Designing a minibinder for a Chlorobiales MPN domain-containing protein

Target, the MPN domain-containing protein from Chlorobiales: MQISLAKLNLIKRYAAEAYPEECCGILVGTVSRFLNGEKENVVIEVVPCENVLQGDRTEGFEISVGQYFQTEELARRHHYQLVGSYHSHTKAPAIPSATDCDFLPPETSMLIVSVSERFVKEVRVYSRMLRSRLYDDVYEERLQFRY

Starting binder: MLLELIPISPGVYEVTVPKKDARNALLLVRRAFGLSDDPDDDDYDVRVLPAFKFIDEKTGEEEYVWVAFIRKKER

Predicted complex (target, then binder):
Amino acid sequence: MQISLAKLNLIKRYAAEAYPEECCGILVGTVSRFLNGEKENVVIEVVPCENVLQGDRTEGFEISVGQYFQTEELARRHHYQLVGSYHSHTKAPAIPSATDCDFLPPETSMLIVSVSERFVKEVRVYSRMLRSRLYDDVYEERLQFRY
Amino acid sequence: MLLELIPISPGVYEVTVPKKDARNALLLVRRAFGLSDDPDDDDYDVRVLPAFKFIDEKTGEEEYVWVAFIRKKER
Repeated sequence: MQISLAKLNLIKRYAAEAYPEECCGILVGTVSRFLNGEKENVVIEVVPCENVLQGDRTEGFEISVGQYFQTEELARRHHYQLVGSYHSHTKAPAIPSATDCDFLPPETSMLIVSVSERFVKEVRVYSRMLRSRLYDDVYEERLQFRY
Repeated sequence: MLLELIPISPGVYEVTVPKKDARNALLLVRRAFGLSDDPDDDDYDVRVLPAFKFIDEKTGEEEYVWVAFIRKKER
């Protein structure tokens, strides 16, 4: 996944500000293709979302269907697409839960920010292949900075 | 397998699947529209977005809700 340092720093700020609750949002951009046929998500915009989880927001998050719908419509009008999402962990490392894995659409990037006491500890990115048959088909993506 | 697609608006559907099918939601939606598993074989752009999960009170099993979009690709 490619992202600018400015956009990454926005995500880090949102995660720190939401602590001890999980922050979440949508990543909008394009897909870059390599000569070998591999694909990489390129983040152009970071769309922060309200964590609407009715339960414990320190251990989970939820993005409303309305926010996904509005963001998708706006991205499409600008010839962008949804390329991923982000959320923070306030009590765990930047490792996806079983639910995170189960809700990861194929060929999209999931960025996780680990925060402890309002300080960002780590940032990791995960993805899934469209045709994986493996039980643990989520893999860690390379985080690359574009200038 | 027949998957129920509940229309929200034109080209937008709510889809509920059991936990065992959660990671296959995109392929199940494509099949429900009569599309192949390969997105390069047709003129449709199909997307699935996570919404929420819940526990079915009758079965005790986790159910996963997705929002599905279907559109023609640009020519």

All structures and outcomes here are computed predictions, and none comes from a laboratory measurement.

Problem. For round 1, describe how V12I+P39Y, in the binder's second strand and a loop, affects predicted affinity.

Solution. Predicted affinity holds steady, and the starting binder remains the parent sequence. Binder Ile12 keeps valine's contact with target Phe69 and also reaches Glu72, while binder Tyr39 rests on target Leu130 as proline does. The pose shifts and binder Lys19 loses its salt bridge to target Asp102, so gains and losses may cancel.

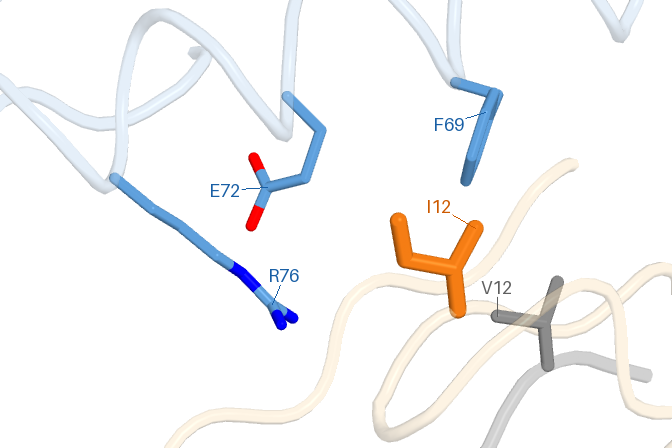
V12I beside target Phe69, Glu72 and Arg76, with the old side chain gray, the new one orange and target residues blue. In every panel, a dashed line is a polar contact in that particular model; only those that persist from model to model count as bonds in the text.

Problem. Is modelled complex formation favoured or disfavoured by the loop change K20R in round 2?

Solution. Neither, and the change is not kept. Lysine and arginine are both positively charged, and at binder position 20 neither makes lasting contact with the target.

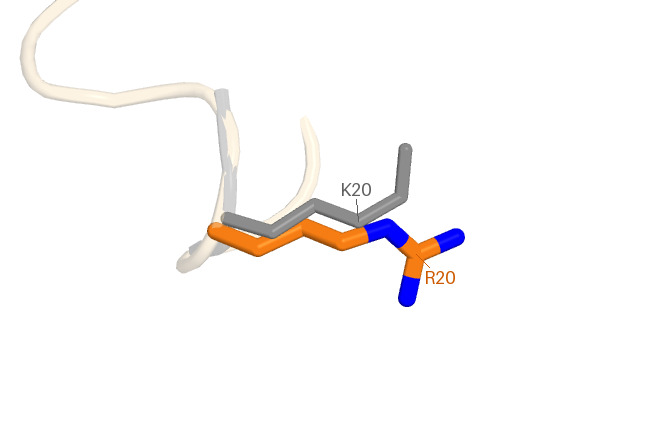
K20R, with no target residue near enough to be drawn.

Problem. Round 3 puts D45R in the third strand. Determine whether it retains, exceeds or falls short of the predicted binding of the parent sequence.

Solution. It falls short and is dropped. Binder Asp45 has no steady partner, and arginine only grazes target Gln81. Binder Arg23 loses a backbone hydrogen bond to target Arg128, but the contacts offer no clear explanation.

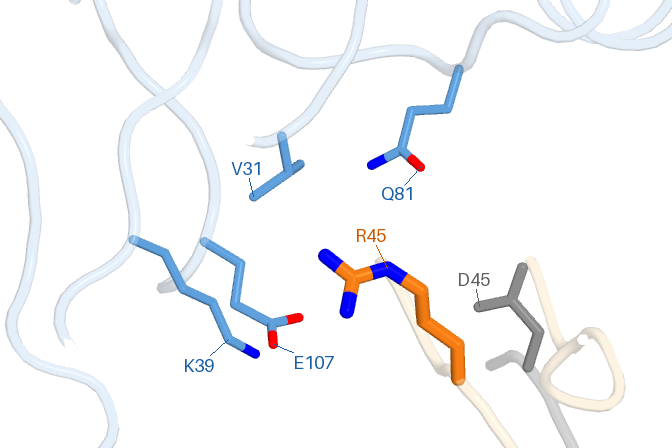
D45R with target Val31, Lys39, Gln81 and Glu107.

Problem. True or false: the third-strand changes of round 4, V48N+K53E, strengthen predicted binding.

Solution. False; predicted binding gets much weaker, and the pair is discarded. In the parent sequence, Val48 brushes target Pro105, while binder Lys53 hydrogen-bonds to target Thr99 and lies against Phe103. The variant cannot be placed reliably on the target. A negative charge near target Asp102's stretch of helix may be unwelcome, but either change could be responsible.

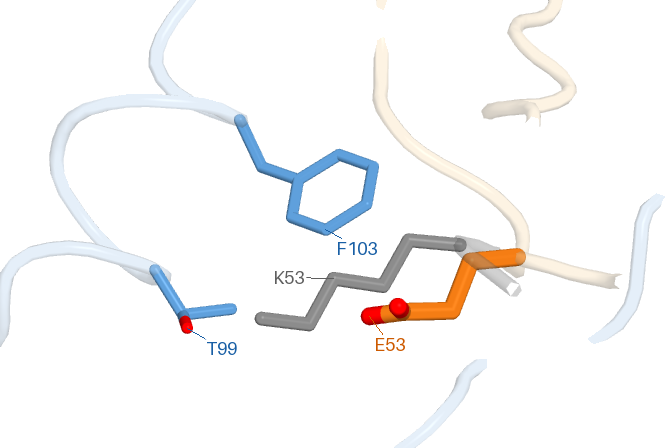
K53E with target Thr99 and Phe103.

Problem. In round 5, does the fourth-strand change F69E help or hurt predicted binding?

Solution. It hurts badly and is not kept. Binder Phe69 packs against the target's own Phe69 and Glu72, on a helix. Glutamate gains a salt bridge to target Arg76 but sits near the like charge of Glu72. The ion pair apparently cannot replace the ring's hydrophobic packing.

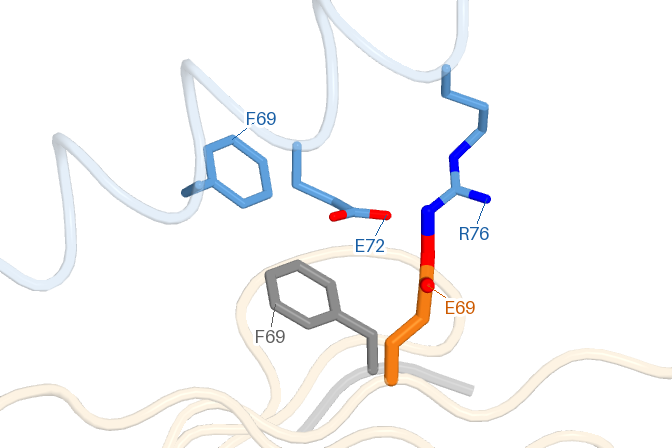
F69E with target Phe69, Glu72 and Arg76.

Problem. Would you expect round 6's K53V+E74D, in the third strand and a loop, to destabilise the complex?

Solution. Yes, the modelled complex is destabilised, so the parent sequence stands. Binder Val53 still touches target Phe103 but cannot make lysine's hydrogen bond to Thr99. Binder position 74 has no steady contact either way, which makes the lost lysine the likelier cause.

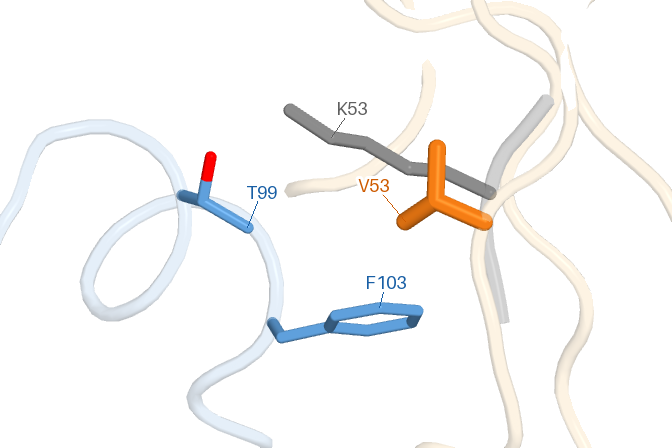
K53V with target Thr99 and Phe103.

Problem. Describe the effect on predicted affinity of V65F, the fourth-strand change in round 7.

Solution. Predicted affinity falls sharply, and the change is dropped. Binder Val65 only skims target Phe103, yet phenylalanine here leaves no dependable pose. That faint contact explains little; perhaps the ring is too bulky for its surroundings.

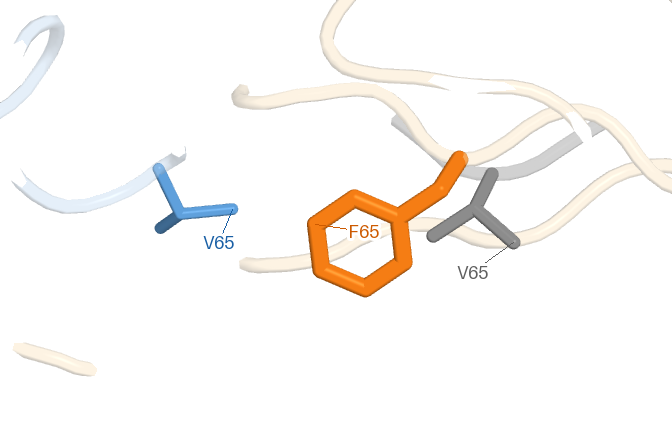
Binder change V65F beside the target's own Val65.

Problem. Round 8 makes L26G+F69Y, in the first helix and fourth strand. Is modelled complex formation favoured or disfavoured?

Solution. Disfavoured, and neither change is kept. Binder Leu26 lies against target Pro106 and Leu130, contacts that vanish with glycine. Binder Tyr69 still meets target Glu72 but loses target Phe69. Both changes give up hydrophobic contact, so either could account for the decline.

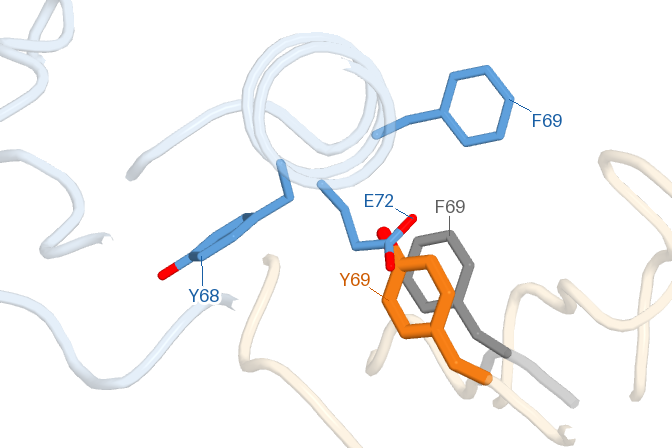
F69Y with target Tyr68, Phe69 and Glu72.

Problem. Determine whether round 9's F69R retains, exceeds or falls short of the predicted binding of the parent sequence.

Solution. It falls far short and is discarded. Arginine could in principle pair with target Glu72, but no reliable pose emerges. As with glutamate, a charge seems a poor substitute for a ring packed against target Phe69.

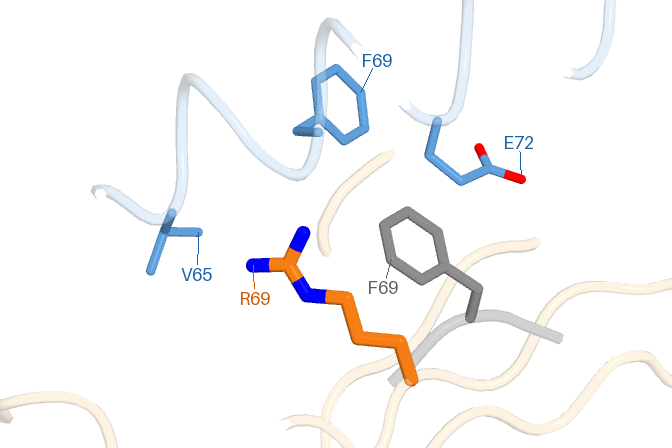
F69R laid onto the earlier design's pose, with target Val65, Phe69 and Glu72.

Problem. True or false: A51S+V67A, in the third and fourth strands, strengthens predicted binding in round 10.

Solution. True, predicted binding improves, and this variant becomes the parent sequence. Binder Ala51 barely reaches the target, whereas Ser51 pairs backbone to backbone with target Ile63 and also hydrogen-bonds to the main chain of Ile63 and Val65. Binder position 67 moves from target Val65 to Tyr68 as the pose shifts. A hydroxyl anchor beside a smaller neighbour may allow a closer fit, though the two effects cannot be separated.

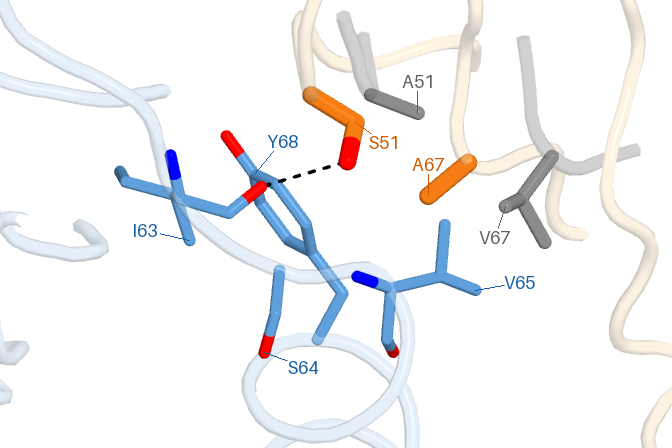
A51S+V67A with target Ile63, Ser64, Val65 and Tyr68.

Problem. Does round 11's R23E+L49H, in a loop and the third strand, help or hurt predicted binding?

Solution. It hurts greatly, leaving no trustworthy pose, and is dropped. Binder Arg23 lies against target Arg128 despite their like charges, so glutamate might seem a better match. However, binder Leu49 fits among target Tyr68, Leu82, Gly84 and Thr108, a largely nonpolar site that may not suit histidine. Either change could be the cause.

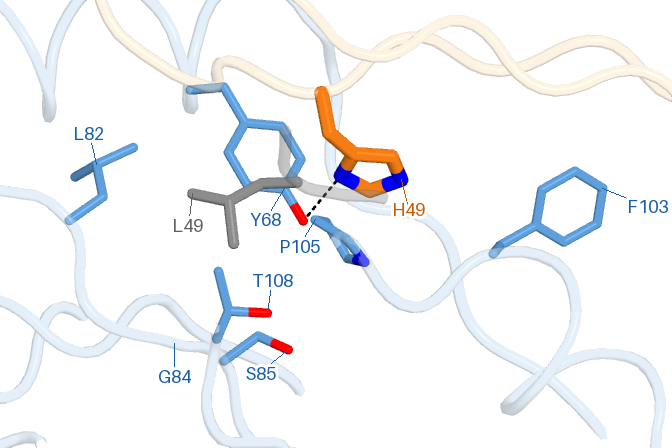
L49H with target Tyr68, Leu82, Gly84 and Thr108.

Problem. Would you expect the third-strand change F52S to destabilise the complex in round 12?

Solution. No, the modelled complex is stabilised, and F52S joins the parent sequence. Both side chains touch target Glu62. With serine, neighbouring binder Lys53 gains a backbone hydrogen bond to Glu62, and binder Phe69 regains target Phe69. A small polar residue plausibly lets the strand settle against this acidic loop position.

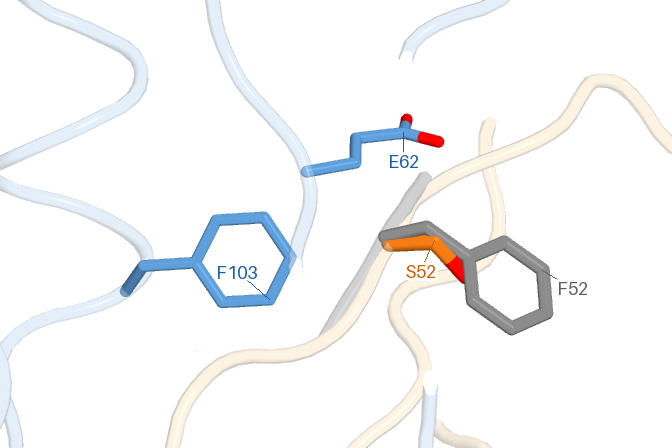
F52S with target Glu62 and Phe103.

Problem. For round 13, describe how L49F+E74D affects predicted affinity.

Solution. Predicted affinity holds steady, and the pair is not kept. Binder Phe49 preserves leucine's packing with target Tyr68 and Leu82, trading Gly84 for Thr108, which suggests that this site accepts another large hydrophobic residue. Binder Asp74 loses only a faint contact with target His79.

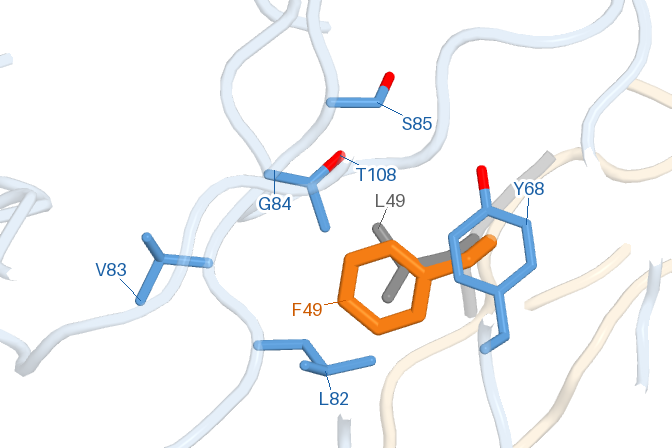
L49F with target Tyr68, Leu82, Gly84 and Thr108.

Problem. Is modelled complex formation favoured or disfavoured by K19V+F69Y, in a loop and the fourth strand, in round 14?

Solution. Strongly disfavoured, so the parent sequence stands. Binder Phe69 now nestles among target Tyr68, Phe69, Glu72 and Leu82, whereas tyrosine merely grazes Glu72 and Gln81 in a shifted pose. Binder Val19 loses only lysine's marginal contact with target Asp102. Tyrosine's hydroxyl is therefore the likelier problem, although it is never tested alone.

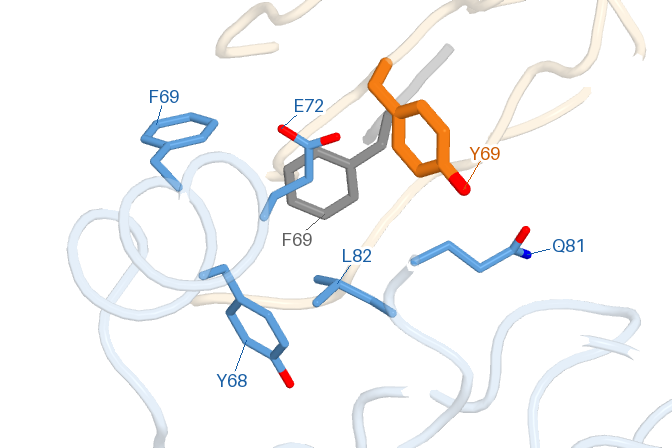
F69Y with target Tyr68, Phe69, Glu72, Gln81 and Leu82.

Problem. Determine whether F69G, in round 15, retains, exceeds or falls short of the predicted binding of the parent sequence.

Solution. It falls far short and is discarded. Binder Gly69 makes no steady contact, the pose moves, and binder Ile8 also loses target Phe69. Because glycine adds no charge or bulk, the result suggests that the ring itself matters.

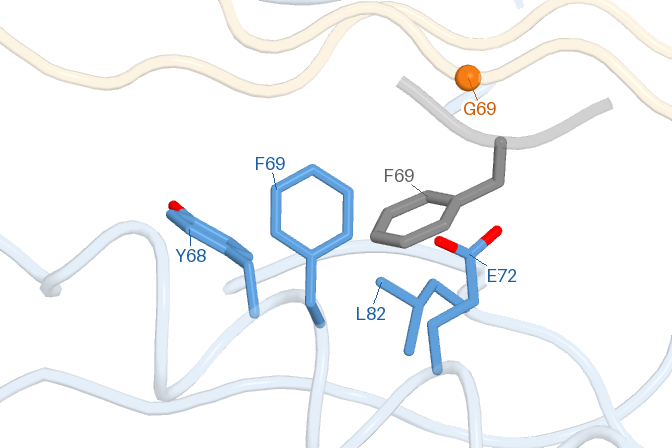
F69G with target Tyr68, Phe69, Glu72 and Leu82.

Problem. True or false: round 16's L26F+E63Q, in the first helix and fourth strand, strengthens predicted binding.

Solution. True, predicted binding improves, and both changes enter the parent sequence. Binder Leu26 now touches only target Pro106, while phenylalanine spans Pro106, Glu107 and Leu130. Binder position 63 has no steady contact before or after. The broader ring is the probable contributor, though removing a negative charge could also matter.

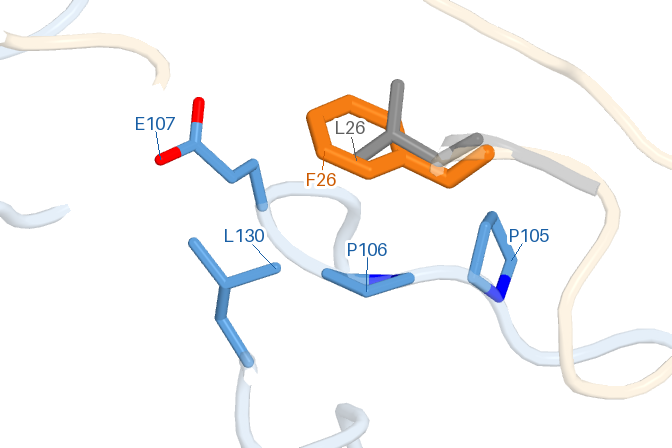
L26F with target Pro105, Pro106, Glu107 and Leu130.

Problem. In round 17, does I6T+D45R, in the first and third strands, help or hurt predicted binding?

Solution. Neither, and the pair is not kept. Binder position 6 stays clear of the target. Binder Arg45 now packs and hydrogen-bonds with target Gln81, unlike aspartate, yet this polar contact brings the pair no evident gain.

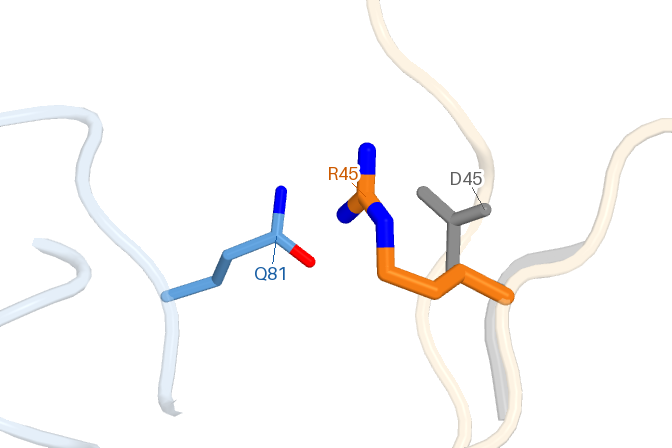
D45R with target Gln81.

The best design overall comes from round 16 and carries L26F+A51S+F52S+E63Q+V67A. It is predicted to bind far better than the starting binder, with a confidently modelled interface.

Final binder: MLLELIPISPGVYEVTVPKKDARNAFLLVRRAFGLSDDPDDDDYDVRVLPSSKFIDEKTGEEQYVWAAFIRKKER

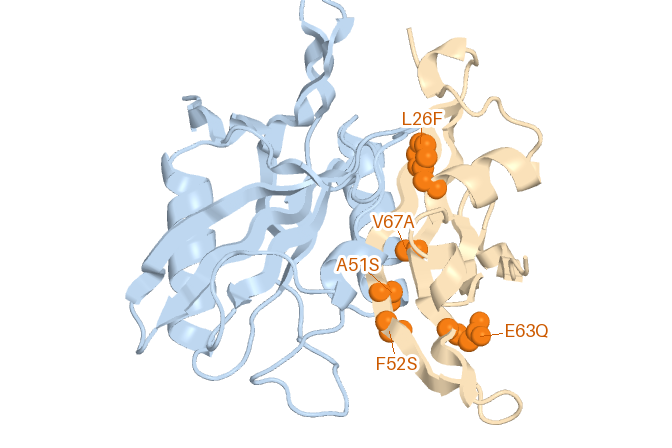
The whole final complex, with the target pale blue, the binder pale orange and side chains that differ from the start as orange spheres.

The predictions favour hydrophobic packing supported by backbone hydrogen bonds. The clearest preference is phenylalanine at binder position 69, against target Tyr68, Phe69, Glu72 and Leu82. They also favour leucine or phenylalanine at binder position 49, beside target Tyr68 and Leu82, and a broad ring at binder position 26, over target Pro106 and Leu130. Along target Glu62 to Tyr68, small residues suit the binder: serine at 51 and 52, with alanine at 67. Binder Lys53 holds target Thr99, while binder Arg23, Tyr64 and Trp66, the last two untested, cover target Asp102 and Phe103.

The predictions argue against charge or glycine at binder position 69 and a bulky ring at 65. Less certainly, since they come only in pairs, they argue against tyrosine at 69, glycine at 26, histidine at 49, asparagine at 48, glutamate at 23 and replacing Lys53.